# Shaping a helical minibinder against a LuxR-type HTH protein

The target, an HTH luxR-type domain-containing protein: MPQGPDGNNRKPGSSSPGSGPFESDVLALLPQLRRYSRSLARSEAEGDDLLQDCVEKALANRRHWRGVNLKAWTYAIMTNLYRNRYRQRARHPAVSIDEAAELPAAEVHGDPLERDRLVAALDSLPEENRAVLMLVIVEGYGYQEVADMLDLPIGTVMSRLSRARQRLRDQLNDSNIISLRRPR

The starting binder, 64 residues long: MTKEEIEKTENMVIDALILSYFYKKEAKELPPGSAEAKEARKMHREARKRADELLEILEEAAKQ

Modelled complex:
Amino acid sequence: MPQGPDGNNRKPGSSSPGSGPFESDVLALLPQLRRYSRSLARSEAEGDDLLQDCVEKALANRRHWRGVNLKAWTYAIMTNLYRNRYRQRARHPAVSIDEAAELPAAEVHGDPLERDRLVAALDSLPEENRAVLMLVIVEGYGYQEVADMLDLPIGTVMSRLSRARQRLRDQLNDSNIISLRRPR
Amino acid sequence: MTKEEIEKTENMVIDALILSYFYKKEAKELPPGSAEAKEARKMHREARKRADELLEILEEAAKQ
Repeated sequence: MPQGPDGNNRKPGSSSPGSGPFESDVLALLPQLRRYSRSLARSEAEGDDLLQDCVEKALANRRHWRGVNLKAWTYAIMTNLYRNRYRQRARHPAVSIDEAAELPAAEVHGDPLERDRLVAALDSLPEENRAVLMLVIVEGYGYQEVADMLDLPIGTVMSRLSRARQRLRDQLNDSNIISLRRPR
Repeated sequence: MTKEEIEKTENMVIDALILSYFYKKEAKELPPGSAEAKEARKMHREARKRADELLEILEEAAKQ
């Protein structure tokens, strides 16, 4: 069987016509990056802006990509962008959500309210603690991996996780979720 | 159960609730009929089940 010259006859399962594999790999991460951006942002619009900025920065910094764990690298870029944006607008809370939060009557029927205090506590965590929770608990990275991704000492990662857990433990004790501690 | 065992179990409840929270948020943001939304709802239910199982352990220990 004749074969064409190398250079333009690639394996079908890995081909990326006309563009480099780096750009295609970043675009393939869009669903995961969108999920992460929306978990960090206070609104869908803010999340979409954060996602766009993250992709642009990743492509602009392609020469800094070292070929290992592109997902973690792009998550670190997004986390840094969110951290910088949050500090620039610390005096601007998402107040418009409160005024625009007109709940449909139908949503009252099935709203899962039994852990409202925990949800509120999780929503109120500082972004740096929430980022650690997302990477460790949801994404399953080890502490050293998270420290490398966030450019933090490993002890800082551990202390942020410990403080976040303690805050939530305090909420469980104040609510009746763990009422078993009373009968002592 | 010792105080240390109780605290460890409480931490496991906390982690399961955090996991459930994130999966529930993910499911709300995805198209309702998508495979991704179904998987997120499954993961949410599994995390809630784990939290409930751990809370039951704490309740049983308190009866002793």

The site combined a hydrophobic surface, including target L118, L122, L133, I137, V138 and L168, with a charged rim, including target R35, R38, R165 and R169. Helix 1 of the binder made most of the starting contacts, and helix 2 reached target E114 and I177.

Every structure and outcome here was computed, and none was measured. Each design was built from the running best, initially the starting binder, and compared with it.

## 1. D15T and L58F

D15T with L58F was strongly disfavored by the calculation. Binder D15 had rested against target I137 and formed a salt bridge with target R165, while binder L58 had no stable contact. The variant could not be placed reliably on the target. Threonine's lack of charge is a plausible cause, although the mutations were not separated here.

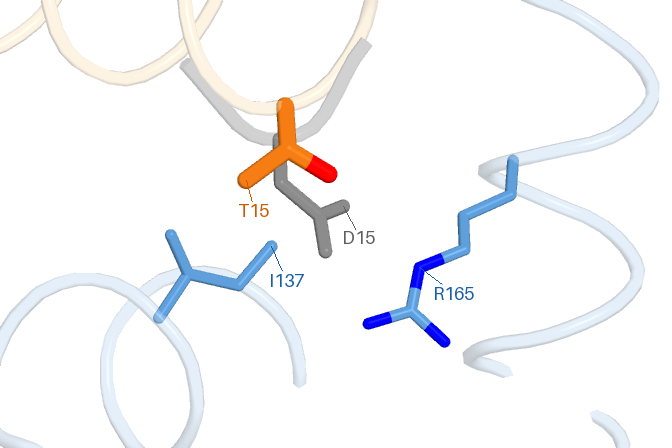
D15T laid onto the earlier pose, with the old side chain gray, the new one orange, and target I137 and R165 blue. In every panel, a dashed line is a polar contact in that particular model; the description keeps to bonds found in a majority of the models.

## 2. E10Y, E29D and L58F

Combining E10Y, E29D and L58F left predicted binding about the same. Binder position 10 exchanged contact with target I178 and a salt bridge to R181 for packing against R169. Binder D29 paired with target R38 but also lay near the negative target E44, so attraction and repulsion may have cancelled. Binder F58 found no lasting partner, and its tolerance here pointed to D15T as the problem in design 1.

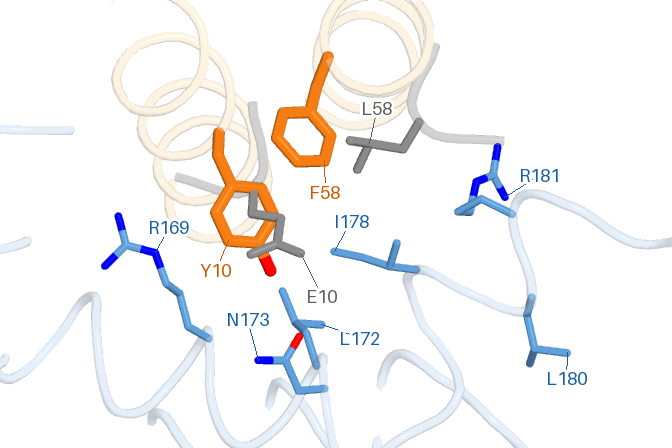
E10Y and L58F, shown with target residues including R169, I178 and R181.

## 3. L19Y, D52N and A62V

The calculation was indifferent to L19Y, D52N and A62V together. The binder shifted, but its Y19 covered target I137 and V138 as leucine had, so the ring apparently added little. On helix 2, binder N52 and V62 only grazed target P112 and S179, respectively.

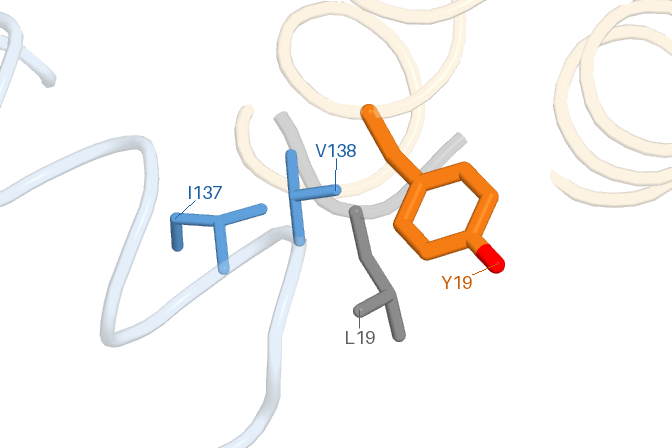
L19Y beside target I137 and V138.

## 4. I14V and E29Y

I14V with E29Y brought no clear predicted change. Binder I14 had touched target R165, L168, R169 and L172; the shorter valine no longer reached L172. Binder Y29 lay against target R38 and E44, with a backbone hydrogen bond to R38. The pose moved and binder R48 lost its salt bridge to target E114, perhaps offsetting the new contacts.

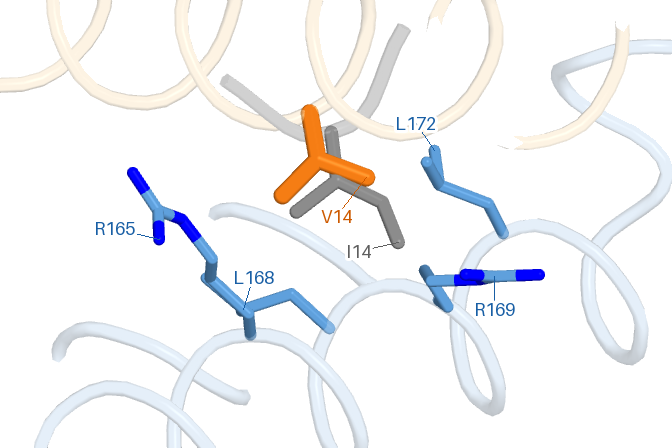
I14V among target R165, L168, R169 and L172.

## 5. K24G and R41W

The design carrying K24G and R41W was predicted to bind more tightly, and replaced the starting binder as the running best. Neither position 24 on helix 1 nor position 41 on helix 2 contacted the target consistently, before or after. Elsewhere, binder K25 approached the similarly charged target R130, and binder R48 lost its bridge to target E114. These contacts do not explain the gain.

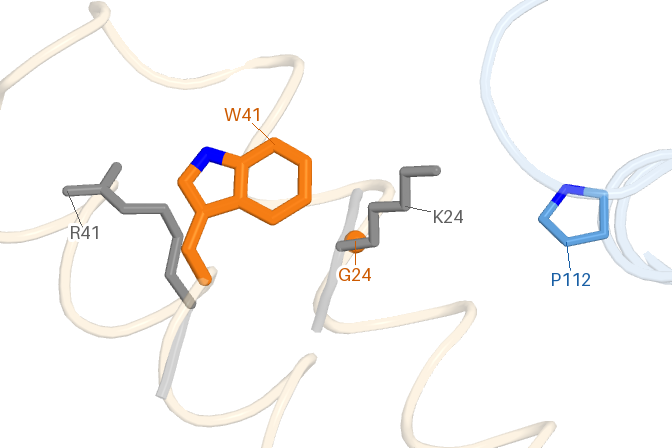
K24G and R41W, drawn with target P112.

## 6. E10Q and I14V

E10Q with I14V produced a predicted loss. In the running best, binder E10 had formed a salt bridge with target R169, which neutral glutamine merely brushed. Binder V14 again fell short of target L172, and the pose shifted. Loosening neighboring helical turns together may have been costly, but neither mutation can be blamed alone.

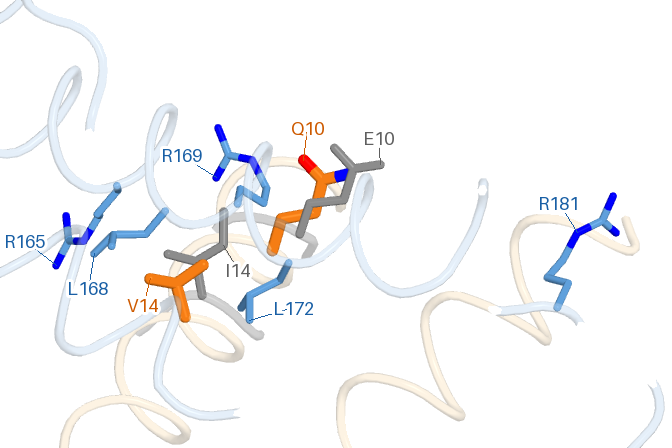
I14V and E10Q near target R165, L168, R169, L172 and R181.

## 7. D15A and E36V

A large predicted loss followed D15A and E36V. Binder E36, on helix 2, had no regular partner, whereas alanine at position 15 removed the carboxylate that paired with target R165. As in design 1, no dependable binding pose emerged, suggesting that this charge pair anchored helix 1.

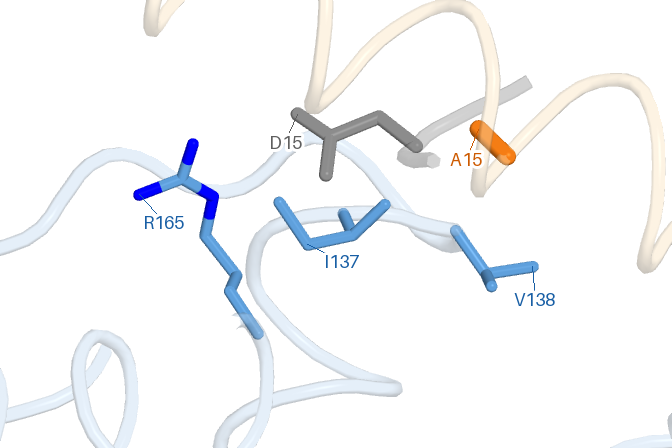
D15A with target I137, V138 and R165.

## 8. I14V and L19I

I14V paired with L19I was favored by the calculation, and both were carried forward. Binder L19 had touched only target V138 in the running best; isoleucine, which branches closer to the backbone, reached I137 as well. Binder V14 and L17 gave up target L172, but binder V13 picked it up. Binder E10 and F22 gained packing against target R169 and R130, respectively, while binder E29 lost a salt bridge to target R38. Since earlier designs with I14V had not improved, its effect probably depended on its companions.

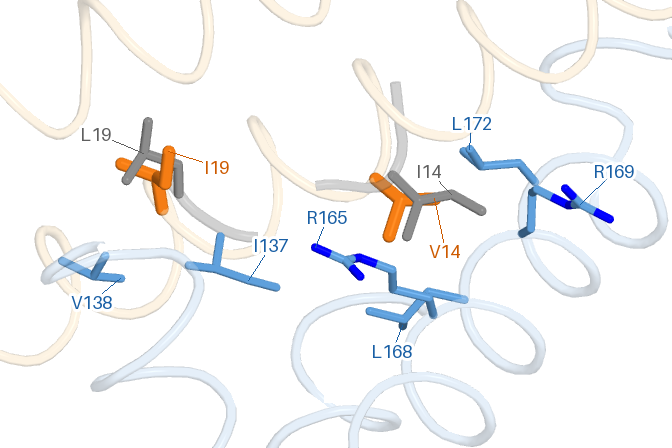
I14V and L19I facing target residues including I137, V138, L168 and L172.

## 9. I18Y and K25E

Predicted affinity held level with I18Y and K25E. Binder I18 had contacted target L133, I137 and L168; tyrosine left L168 and spread onto L122, M134 and V138. Binder position 25, previously unpaired, formed a salt bridge with target R115. However, the binder moved, losing the contact of its L17 with target L118 and the hydrogen bond from its Y21 to target D123. The rearrangement seemed to trade some contacts for others.

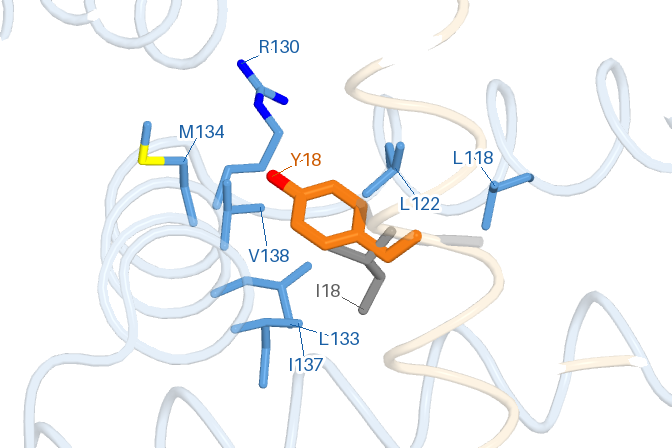
I18Y amid target residues including L122, L133, M134 and I137.

## 10. V14I, I19L and E59R

With V14I, I19L and E59R, the binder was predicted to bind more weakly. The first two reversed design 8: binder I14 regained target L172, while binder L19 lost target I137. On helix 2, E59R replaced a salt bridge to target R181 with a glancing contact at I177. Either the thinner packing or the charge reversal could have contributed.

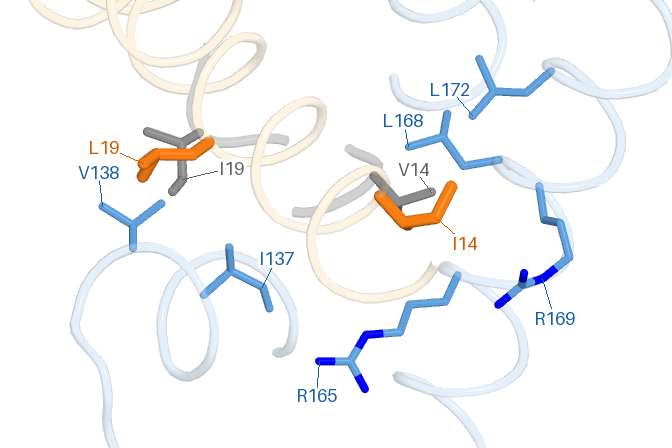
V14I and I19L, with target residues including I137, V138 and L172.

## 11. E7Y and N11Y

E7Y and N11Y were together neutral in the calculation. Binder Y7 settled against target R169, which glutamate had only skimmed. Binder Y11 replaced a hydrogen bond to target R169 with one to Q166, and lay along R165, Q166 and R169. Aromatic rings can pack well against arginine, yet the added contact brought no clear benefit.

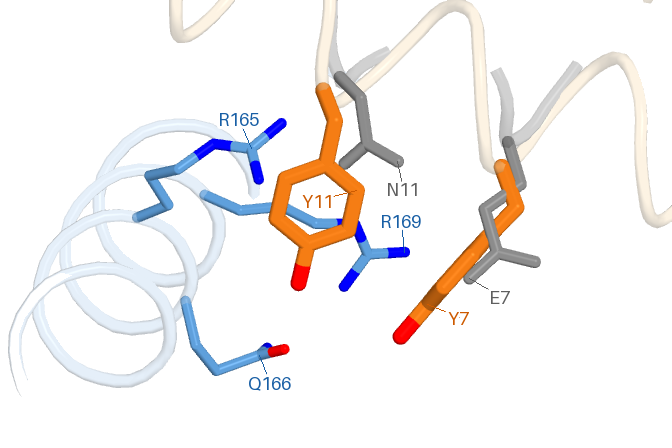
N11Y and E7Y alongside target R165, Q166 and R169.

## 12. R48K and L55E

R48K and L55E, both on helix 2, left modelled binding essentially unchanged. Binder K48 kept a positive charge near target R115, as arginine had. Binder L55 had lightly touched target E114 and R181, whereas glutamate bridged to R115. The cost of taking water away from charged groups may have balanced that attraction.

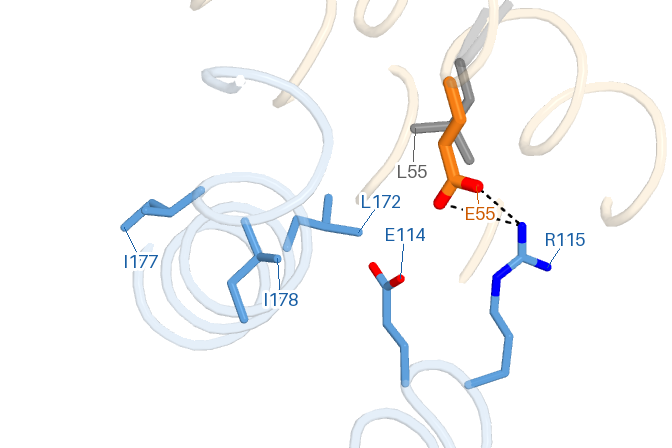
L55E near target residues including E114, R115 and I178.

## 13. V14I and E59S

V14I with E59S gave neither a predicted gain nor a loss. Binder I14 and L17 recovered target L172 as binder V13 lost it, and serine at position 59 gave up the bridge to target R181. This design retained I19, which hinted that the loss in design 10 involved I19L or the introduced arginine.

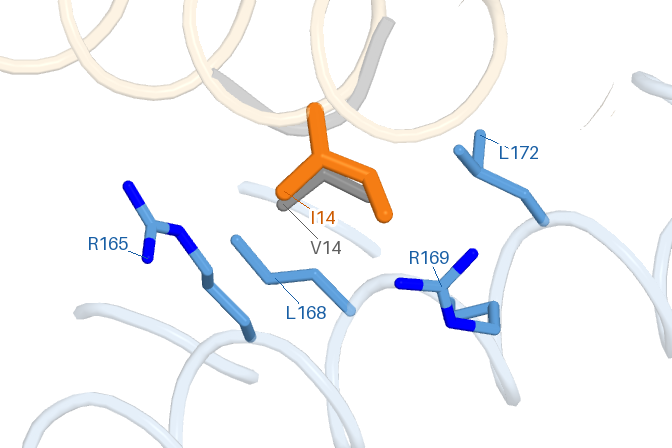
V14I with target R165, L168, R169 and L172.

## 14. E10M and E29A

E10M and E29A made little difference to computed binding. Methionine lay against target R169 as glutamate had, while binder A29 lost the backbone hydrogen bond to target R38. Neither negative charge appeared essential in this setting, and design 8 remained the running best.

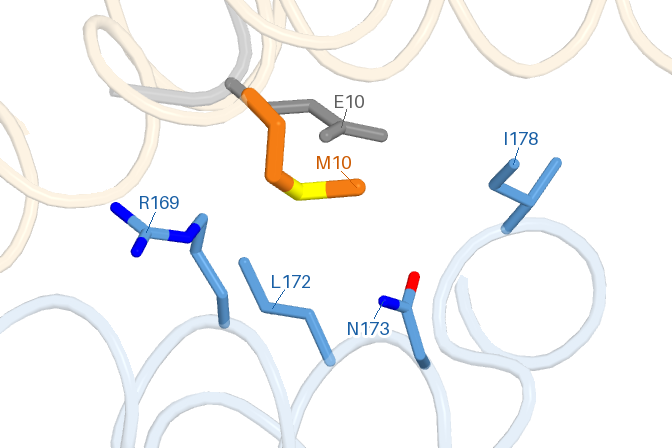
E10M beside target R169, L172, N173 and I178.

## 15. E7I, E10Q and Y23R

E7I, E10Q and Y23R yielded a large predicted gain and a new running best. Binder I7 turned a marginal contact with target R169 into packing. Binder Q10 kept target R169, added I178 and hydrogen-bonded to the I178 backbone, a role suited to its amide. Binder position 23 left target V138 to lie against target R35, despite their like charges.

The pose shifted, bringing binder I6 onto target L180 and binder N11 against target R165 and R169, while some central contacts were lost. Closer seating of the start of helix 1 may explain the gain, but no mutation was isolated, and E10Q had also appeared in the disfavored design 6.

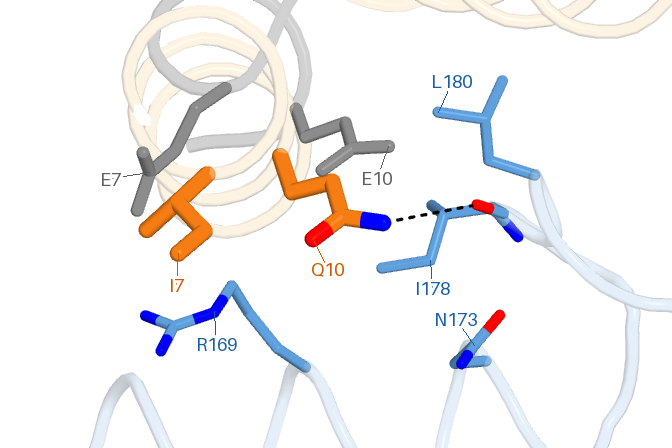
E10Q and E7I with target R169, N173, I178 and L180.

## What this target wants from a binder

Design 15 was the overall best, strongly favored by the calculation over the start. It carried E7I, E10Q, I14V, L19I, Y23R, K24G and R41W.

Its sequence: MTKEEIIKTQNMVVDALIISYFRGKEAKELPPGSAEAKEAWKMHREARKRADELLEILEEAAKQ

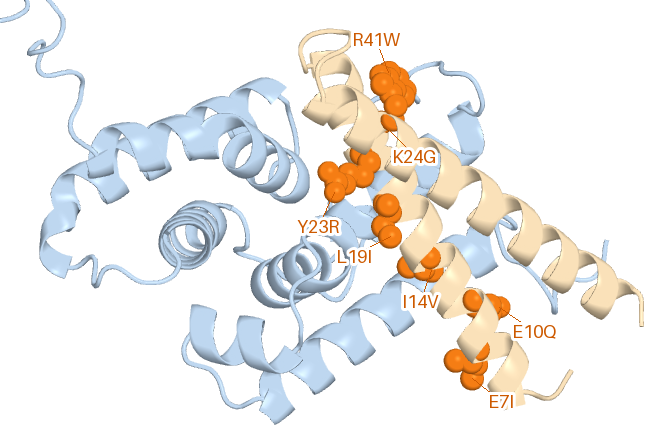
The final complex, with the target pale blue, the binder pale orange, and side chains that differ from the start as orange spheres.

The predictions favor a helix whose hydrophobic face, binder V14, L17, I18, I19, Y21 and F22, covers the target's nonpolar surface. Position 14 accepted valine or isoleucine, and isoleucine at 19 featured in the best designs. Beside this face, they favor aspartate at 15, paired with target R165. Binder E26 also bridged to target R35, though it was never varied.

Near the start of the helix, the favored combination placed nonpolar I6 and I7 and the amides Q10 and N11 against target R169 and the loop bearing I178 and L180. Binder R23, G24 and W41 belonged to favored combinations, but their individual roles remained unresolved.

Above all, the predictions argue against replacing D15 with a small neutral residue. They also give little reason to add tyrosines or peripheral salt bridges merely to increase contact, since those designs only matched the running best.